A binder to this site on YdaF, a putative bacterial ribosomal N-acetyltransferase, had to reconcile different kinds of chemistry: a cluster of positive charges, a set of aromatic side chains, and a largely nonpolar pocket bordered by hydrogen-bonding groups. All structures and all gains or losses in binding described here were computed, and none was checked by experiment.

The target sequence was: MGGDEIILETERLIFRQTTIEDLDAYCDMEADPDVRRFVGGKPRSREEAEKRFLPSLQPATNGLHMWAAVLKRGNKYVGRCGIYPHFDGNGEPIPGEASFGVYLAKAWWGMGLATEAGRAFLKYGFEQLNLDRIVTMIQVGNDASVRVVEKIGFELMMIEKGEWRDFYHFAINRHRFDNFTNIVKSL

The starting minibinder, 69 residues long, was: MDFKEFLKVIKEKDKDLYEYLKKELKKNGGNLSFLQLLDLVIKFSKESGSSSEKADEDIDLVYDFYPIF

Co-folded model of the target and the binder:
Amino acid sequence: MGGDEIILETERLIFRQTTIEDLDAYCDMEADPDVRRFVGGKPRSREEAEKRFLPSLQPATNGLHMWAAVLKRGNKYVGRCGIYPHFDGNGEPIPGEASFGVYLAKAWWGMGLATEAGRAFLKYGFEQLNLDRIVTMIQVGNDASVRVVEKIGFELMMIEKGEWRDFYHFAINRHRFDNFTNIVKSL
Amino acid sequence: MDFKEFLKVIKEKDKDLYEYLKKELKKNGGNLSFLQLLDLVIKFSKESGSSSEKADEDIDLVYDFYPIF
């Protein structure tokens, strides 16, 4: 399985292993303060972004990975998305459970791409990876991400209050995914 | 990366933070949530007088360990 293999395809997007040709677009995205606002809070210099890009060139294992998101029209790298490992406080994987995230360059926000990607990856996680539950954390204030996860069937489980930042904990299980998908199709 | 690997990275980059986190981990029975970890790292950076660059790097390592949406 090479780095160019397409793992998923949607109406407008393909998802594949990251390649070195994605570096410039990745670095531009990581330098954008709006992109970084709720996932660390600080834009990254080119040098910092390059260092963090290099591990993404490693092959995916077991379908749990953050994949390059590519817009079919123009073959344009637009960000990354995936279902990735979720660990307990001892660093042990939680059986049947994984995390979801999508990170798009700002130019591609507001077009429904995150929602489109999320629907595809929930289907992949439940149907191909046979997961029981998919979770995600979203910093309070990140209303766009909240709207995305609500549209694709996540439920708010709790709000965790910190000293400096608060986080929503969202989850969706297989039963809810099946029911939510049937309701959306009937509309 | 798993939590054991994360602690090794911290030990290499900021030994004082590592020792602080070890102590807090024992107090919490060996488990820390992402937010508990983030709060401890920020608190350590403020209390130790870390440079803003060192503090930002330590915080960024927490987000590298546990990517959020």
């Amino acid at each position: 399985m090479g780095g160019d293999e397409i793992i998923l395809e949607t109406e407008r997007l393909i998802f594949r292993q990251t390649t070195i040709e994605d570096l410039d677009a990745y670095c531009d995205m990581e330098a954008d303060p709006d992109v970084r606002r709720f996932v660390g809070g600080k834009p990254r210099s080119r040098e910092e972004a390059e260092k963090r890009f290099l591990p993404s060139l490693q092959p995916a294992t077991n379908g749990l990975h953050m994949w390059a998101a590519v817009l079919k029209r123009g073959n344009k790298y637009v960000g990354r998305c995936g279902i990735y490992p979720h660990f307990d406080g001892n660093g042990e994987p939680i059986p049947g459970e994984a995390s979801f995230g999508v990170y798009l360059a700002k130019a591609w926000w507001g077009m429904g791409l995150a929602t489109e990607a999320g629907r595809a990856f929930l289907k992949y996680g439940f149907e191909q990876l046979n997961l029981d539950r998919i979770v995600t954390m979203i910093q309070v204030g990140n209303d766009a991400s909240v709207r995305v996860v609500e549209k694709i069937g996540f439920e708010l489980m709790m709000i965790e209050k910190g000293e400096w930042r608060d986080f929503y904990h969202f989850a969706i299980n297989r039963h809810r995914f099946d029911n939510f998908t049937n309701i959306v199709k009937s509309l | 990366m798993d939590f054991k690997e994360f602690l090794k990275v911290i030990k290499e980059k900021d030994k004082d933070l590592y020792e602080y986190l070890k102590k807090e981990l024992k107090k919490n029975g060996g488990n820390l949530s992402f937010l508990q970890l983030l709060d401890l790292v920020i608190k350590f950076s403020k209390e130790s007088g870390s440079s803003s660059e060192k503090a930002d790097e330590d915080i960024d390592l927490v987000y590298d360990f546990y990517p959020i949406f």

In the starting model, the binder's third helix lay against target residues E160 to W164 and F167, and its fourth helix presented carboxylates to target R36, R44 and R52. Its C-terminal tail reached the pocket around target F100, V102, V148 and V149. Each variant of the binder was compared with the reference, the best design up to that point.

The first variant, G30N/K43V/D60Q/D64Y, was strongly disfavored by the calculation. Binder D60 had formed salt bridges with target R36, R44 and R52, and binder D64 with the latter two. Binder K43 had rested on target W164, while binder G30 had no stable contact. The variant could not be placed reliably. Removing negative charge opposite the arginines was a plausible cause, although no substitution was tested alone.

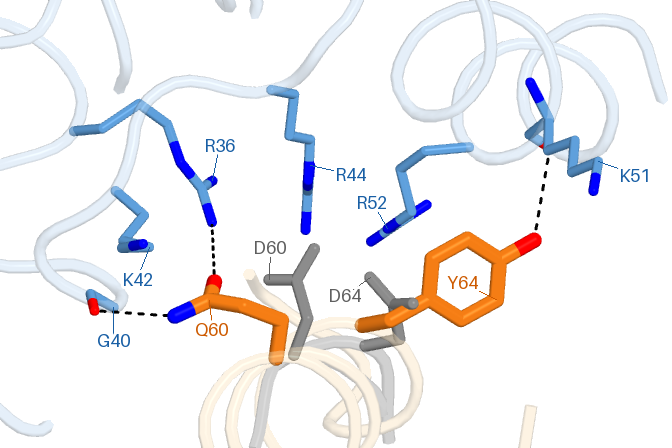
D60Q and D64Y near target R36, R44 and R52, with old side chains in gray, new ones in orange and target residues in blue. Throughout, dashed lines are the polar contacts of just the one model drawn; some don't hold up in repeat predictions, and the text doesn't count them.

The calculation favored I68V, which became the reference. Like isoleucine, valine lay against target M137 and F167 and made a backbone hydrogen bond to target Y103. It also met target V39, and binder Y63 gained contact with target F167. A branched side chain shorter by one carbon may have let the tail and the adjoining helix settle more closely.

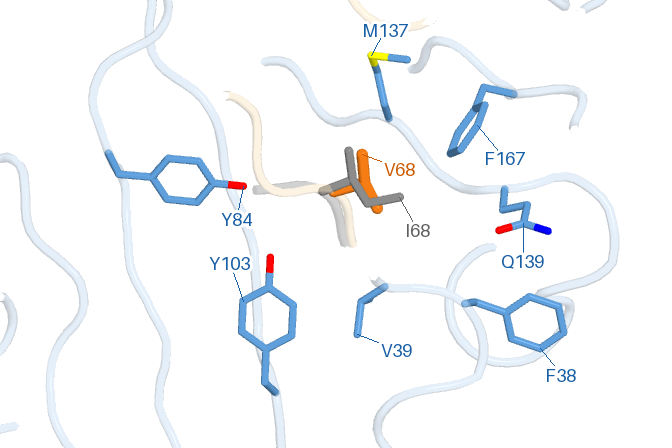
I68V among target V39, Y103, M137 and F167.

F69M made no appreciable difference to the calculation and was not adopted. Methionine retained the ring's contacts with target F100, V102, S145, V148 and V149, giving up those with G101 and I138. Its backbone still bonded to target M137 and N142. A flexible nonpolar chain apparently served this pocket about as well as a phenyl ring.

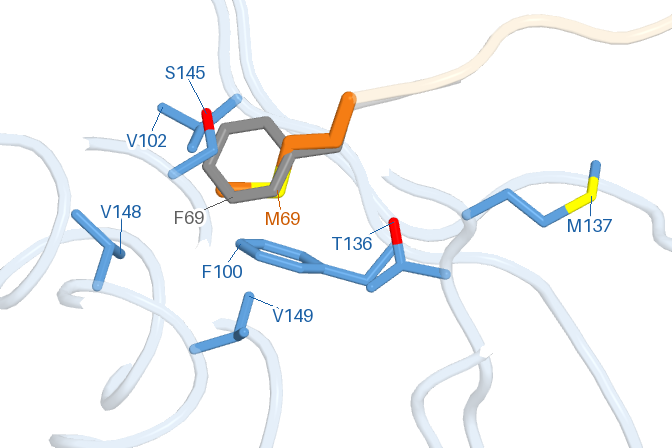
F69M with target F100, V102, S145, V148 and V149.

N31Q/K43R/K46N/P67I was disfavored. Binder Q31 reached target N90 as well as G89, and new salt bridges joined binder R43 to target E163 and binder D56 to target K42. However, binder N46 only grazed target W164, isoleucine lost proline's backbone hydrogen bond and close fit to target Y84, and binder V68 left target V39. The added polar contacts seemed not to repay the looser packing, though the blame could not be apportioned.

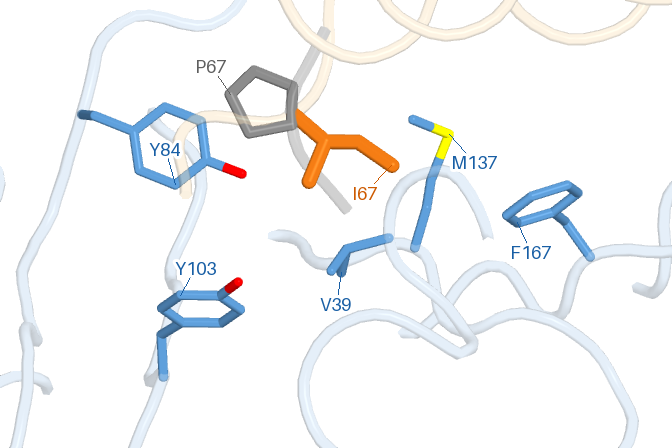
P67I near target Y84, M137 and F167.

The calculation also disfavored D2Y/D56E/L61D/F69S. Binder positions 2 and 56 stayed against target F87 and K42, respectively, and binder D61 gained a salt bridge with target R52, although binder K13 now brought a like charge near that arginine. Serine hydrogen-bonded to target T136 and the F100 backbone but supplied none of phenylalanine's packing. Vacating the nonpolar pocket was a likely, though unisolated, cost.

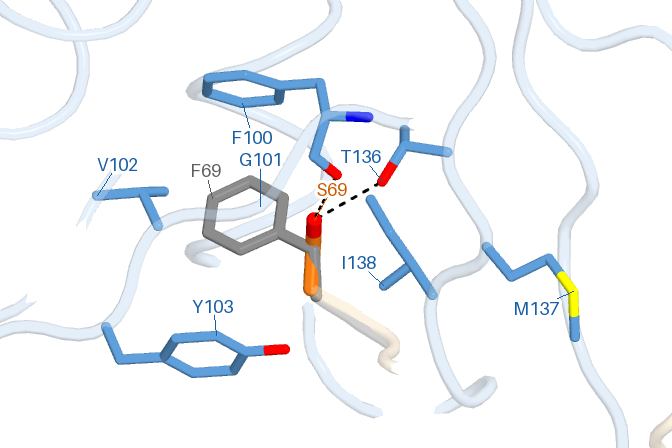
F69S with target F100, V102, T136 and M137.

D39S/D60E/Y63F/F69R was heavily disfavored, and no dependable binding geometry emerged. In the reference, binder D39 had hydrogen-bonded to the backbone of target E163, and binder Y63 to target R165. The substitutions shortened the first side chain, removed the hydroxyl of the second, lengthened the acid facing the arginines and put a charge on the residue that had filled the pocket. Any of these could have contributed.

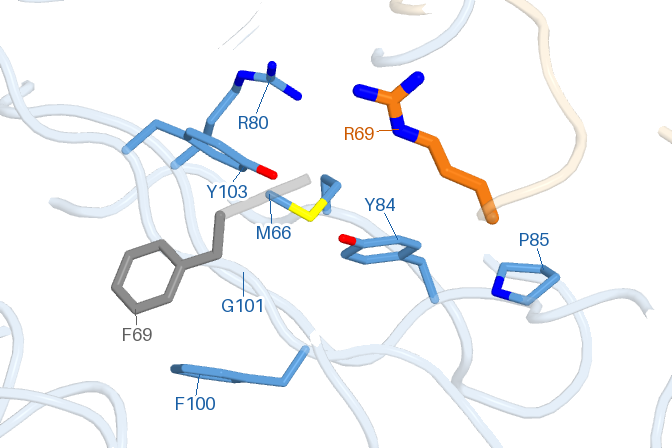
F69R, overlaid on the earlier design's pose, near target Y84, F100, G101 and Y103.

L35H/K43F/D60L/P67M was likewise strongly disfavored by the calculation. Binder L35 had nestled against target E160, K161, G162 and F167, while binder K43 and P67 had met target W164 and Y84. With no trustworthy model of the new complex, the fate of these contacts was unknown. Leucine could not have replaced the salt bridges of binder D60, but that was only one possible explanation.

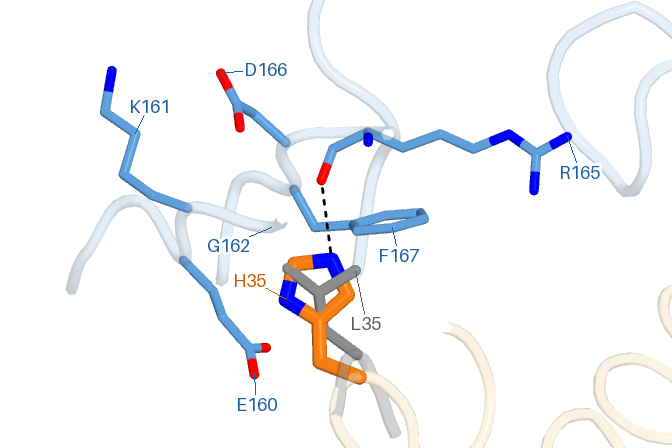
L35H beside target E160, K161, G162 and F167.

F3R was favored by the calculation and joined I68V in the reference. Phenylalanine had merely brushed target N90 and G91. Arginine lay against both and hydrogen-bonded to the backbone of target G89, while binder D56 gained a salt bridge with target K42. A glycine-rich loop offers accessible carbonyl groups, which probably suited a long hydrogen-bond donor better than a nonpolar ring.

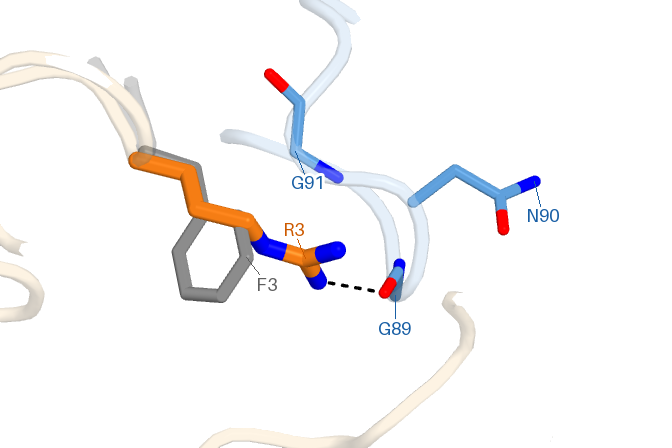
F3R beside target G89, N90 and G91.

With P67V, the design was disfavored. Valine preserved both the backbone hydrogen bond and the packing with target Y84, but the neighboring binder residue, V68, lost contact with target M137. Because its ring restricts the backbone, proline may have been valuable for holding the tail in a shape that positioned the next residue.

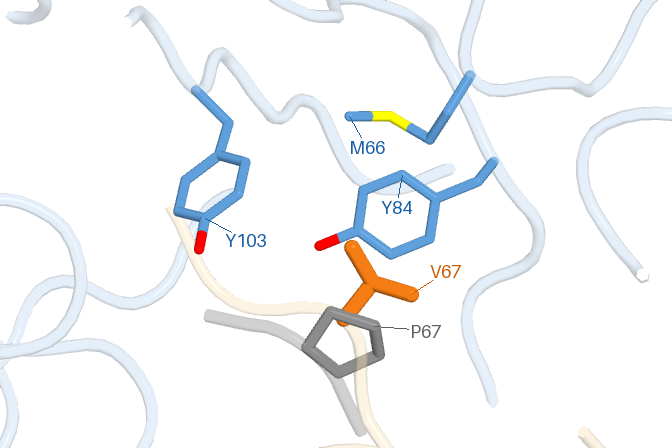
P67V with target Y84 and Y103.

The calculation strongly disfavored V62T. Binder V62 had no persistent contact with the target, and the variant had no reliable placement, so the contacts did not explain the result. Threonine resembles valine in shape but exchanges a methyl group for a hydroxyl. That polarity might have disturbed the packing of the fourth helix within the binder.

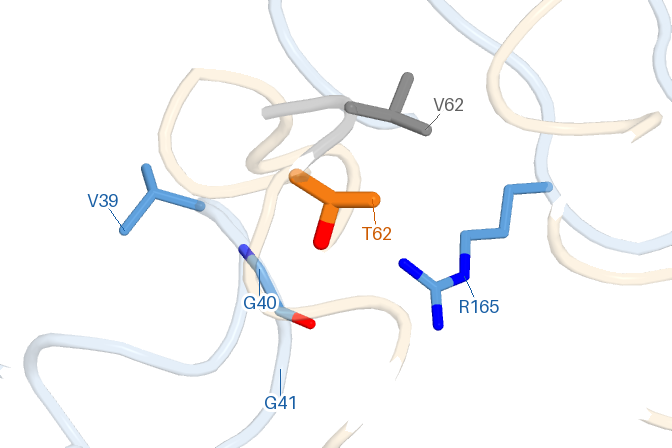
V62T, overlaid on the earlier design's pose, near target V39, G40 and R165.

I42Q was neither favored nor disfavored, and the reference stood. Glutamine kept isoleucine's contact with target W164 and added a hydrogen bond to target R165, which binder L38 now also touched. Meanwhile, binder Y63 lost its bond to that arginine and its contact with target F167. The gains and losses appeared to cancel.

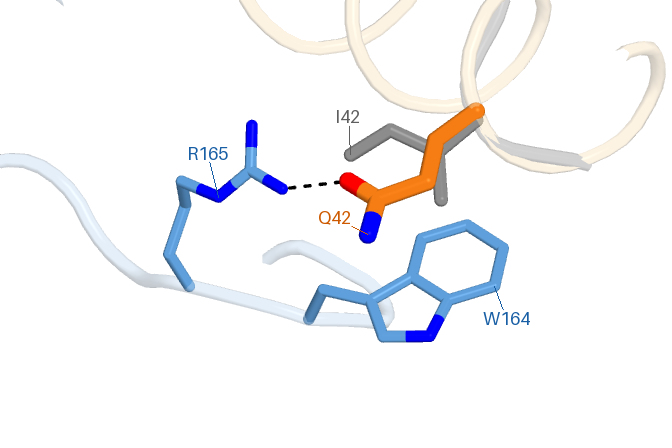
I42Q with target W164 and R165.

F34Y was disfavored by the calculation. Phenylalanine had lain against target M137 and F167, whereas tyrosine retained only the methionine contact. Binder L38 gained contacts with target R165 and F167, evidently without making up the difference. The added hydroxyl may have been hard to accommodate in this nonpolar patch, shifting the ring away from its aromatic partner.

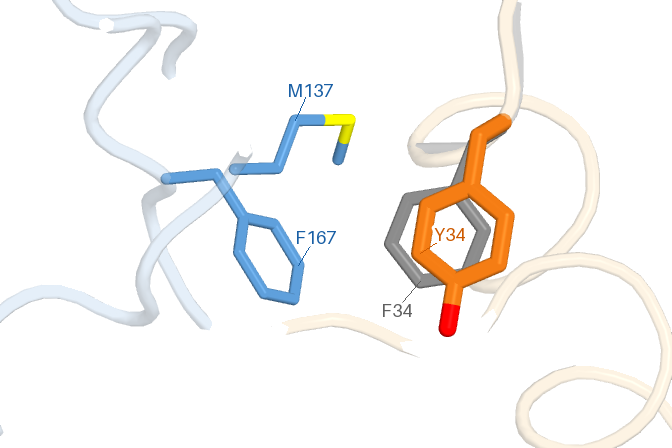
F34Y beside target M137 and F167.

D2P/N31K/L32M/F69M was favored, and all four substitutions passed into the reference. Binder position 2 exchanged contact with target F87 for a glancing one with G91. Binder K31 touched target N90 but no longer G89, binder M32 kept the backbone bond to target G89, and methionine occupied the pocket as it had before. The main rearrangement was at the N-terminus, where binder M1 paired its backbone with target G89 and G91 and lay against N90, while binder R3 relinquished those residues. Since F69M alone had been neutral, this pairing was a plausible source of the gain, but no single substitution could be credited.

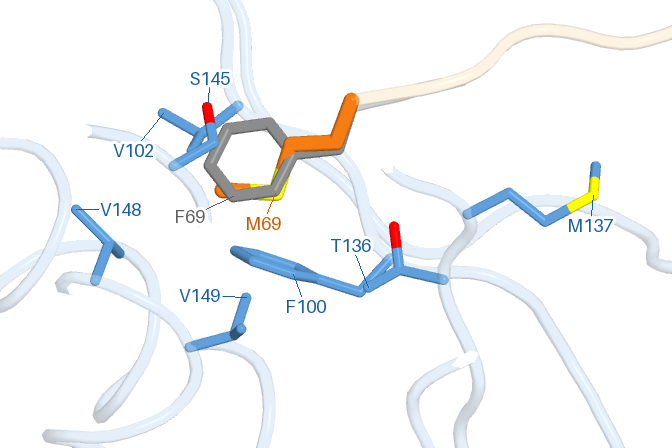
F69M among target F100, V102, M137, V148 and V149.

Y66Q was disfavored by a wide margin. Although binder Y66 had touched target H86 and M137 in the starting design, it had no lasting target contact in the current reference, and the variant yielded no credible complex. The interface therefore offered no direct explanation. The ring may have supported the binder's own structure where the tail left the helix.

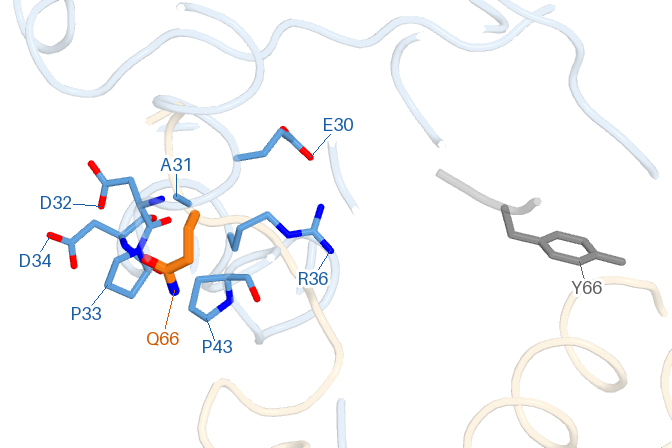
Y66Q, overlaid on the earlier design's pose, near target D32, P33, D34 and R36.

Tried on the newer reference, I42Q again left the calculation essentially unmoved and was not kept. Glutamine stayed against target W164 and bonded to R165 as before. This time binder Y63 retained its own hydrogen bond, although it again lost contact with target F167. An additional hydrogen bond thus did not ensure stronger predicted binding, perhaps because such polar groups are already well satisfied by water.

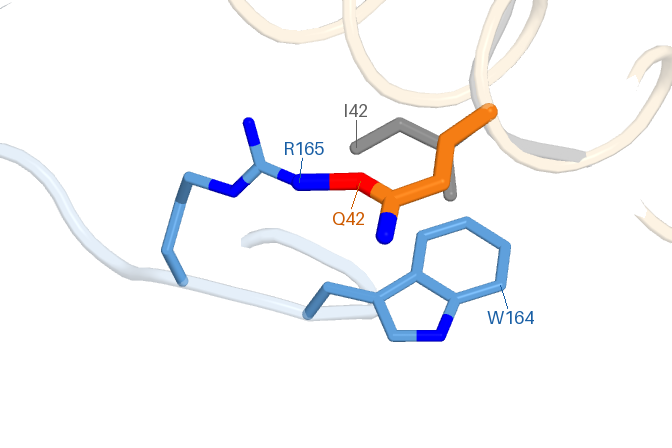
I42Q beside target W164 and R165.

The calculation heavily disfavored D39F/D56Q/V68A/M69Y. Binder D39 had fitted against target G162, E163 and W164, binder D56 had paired with target K42, and binder V68 and M69 had provided much of the tail's nonpolar contact. No convincing arrangement was found for the variant. The missing carboxylates, the small alanine and a hydroxyl-bearing ring at the pocket position were all possible liabilities.

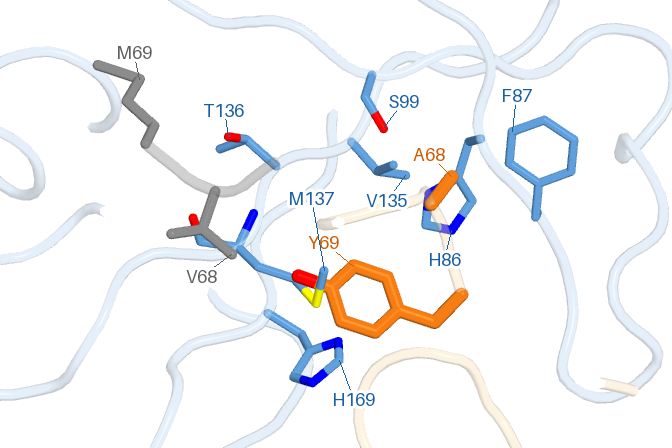
M69Y and V68A, overlaid on the earlier design's pose, near target H86, F87, T136 and M137.

M1L/I42M/Y63W/P67I was strongly disfavored. Binder L1 lost the backbone pairing with target G89 and G91 and only skimmed F87, while binder R3 returned to target G89 and N90. Binder M42 still met target W164. Tryptophan kept tyrosine's contacts with target V39, G40 and F167 but lacked its hydrogen bond to R165. In the tail, binder I67 still touched target Y84, yet the backbone bonds to target Y84 and Y103 were gone, as was the contact of binder V68 with target V39. The penalty plausibly reflected losses at both ends of the chain.

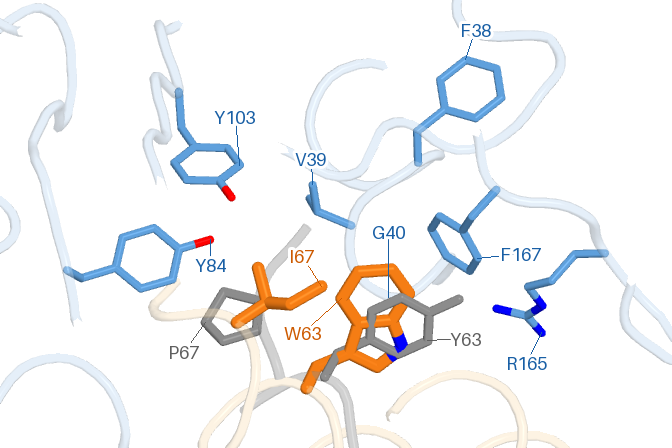
Y63W and P67I with target V39, G40, Y84, Y103, R165 and F167.

The best design overall carried D2P/F3R/N31K/L32M/I68V/F69M and was strongly favored by the calculation over the starting design. Its sequence was: MPRKEFLKVIKEKDKDLYEYLKKELKKNGGKMSFLQLLDLVIKFSKESGSSSEKADEDIDLVYDFYPVM

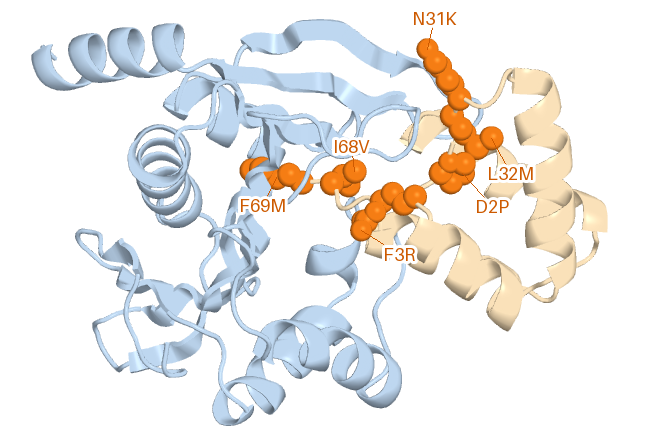
The whole final complex, with the target in pale blue, the binder in pale orange and the side chains that differ from the start as orange spheres.

Taken together, the predictions favored a binder whose tail combined backbone hydrogen bonds with well-fitted nonpolar side chains: proline at 67 against target Y84, valine at 68 against target V39, M137 and F167, and methionine or phenylalanine at 69 in the pocket. The favored designs kept binder D60 and D64 opposite the target's arginines, and binder Y63 bonded to target R165, although these residues were only ever changed alongside others. They also kept binder F34 and L35 on target F167, and binder D39, K43 and K46 around target W164, where binder position 42 accepted either isoleucine or glutamine. The target loop from G89 to G91 was best served by hydrogen bonds to its backbone, whether from an arginine or from the binder's own main chain.

The predictions argued against replacing binder P67 with valine, adding a hydroxyl to binder F34, or putting the polar threonine and glutamine in place of binder V62 and Y66, even though those two lacked stable target contacts in the best design. Less certainly, because the evidence came from combined substitutions, they argued against altering the aspartates that faced the arginine cluster or offering the nonpolar pocket a polar or charged side chain.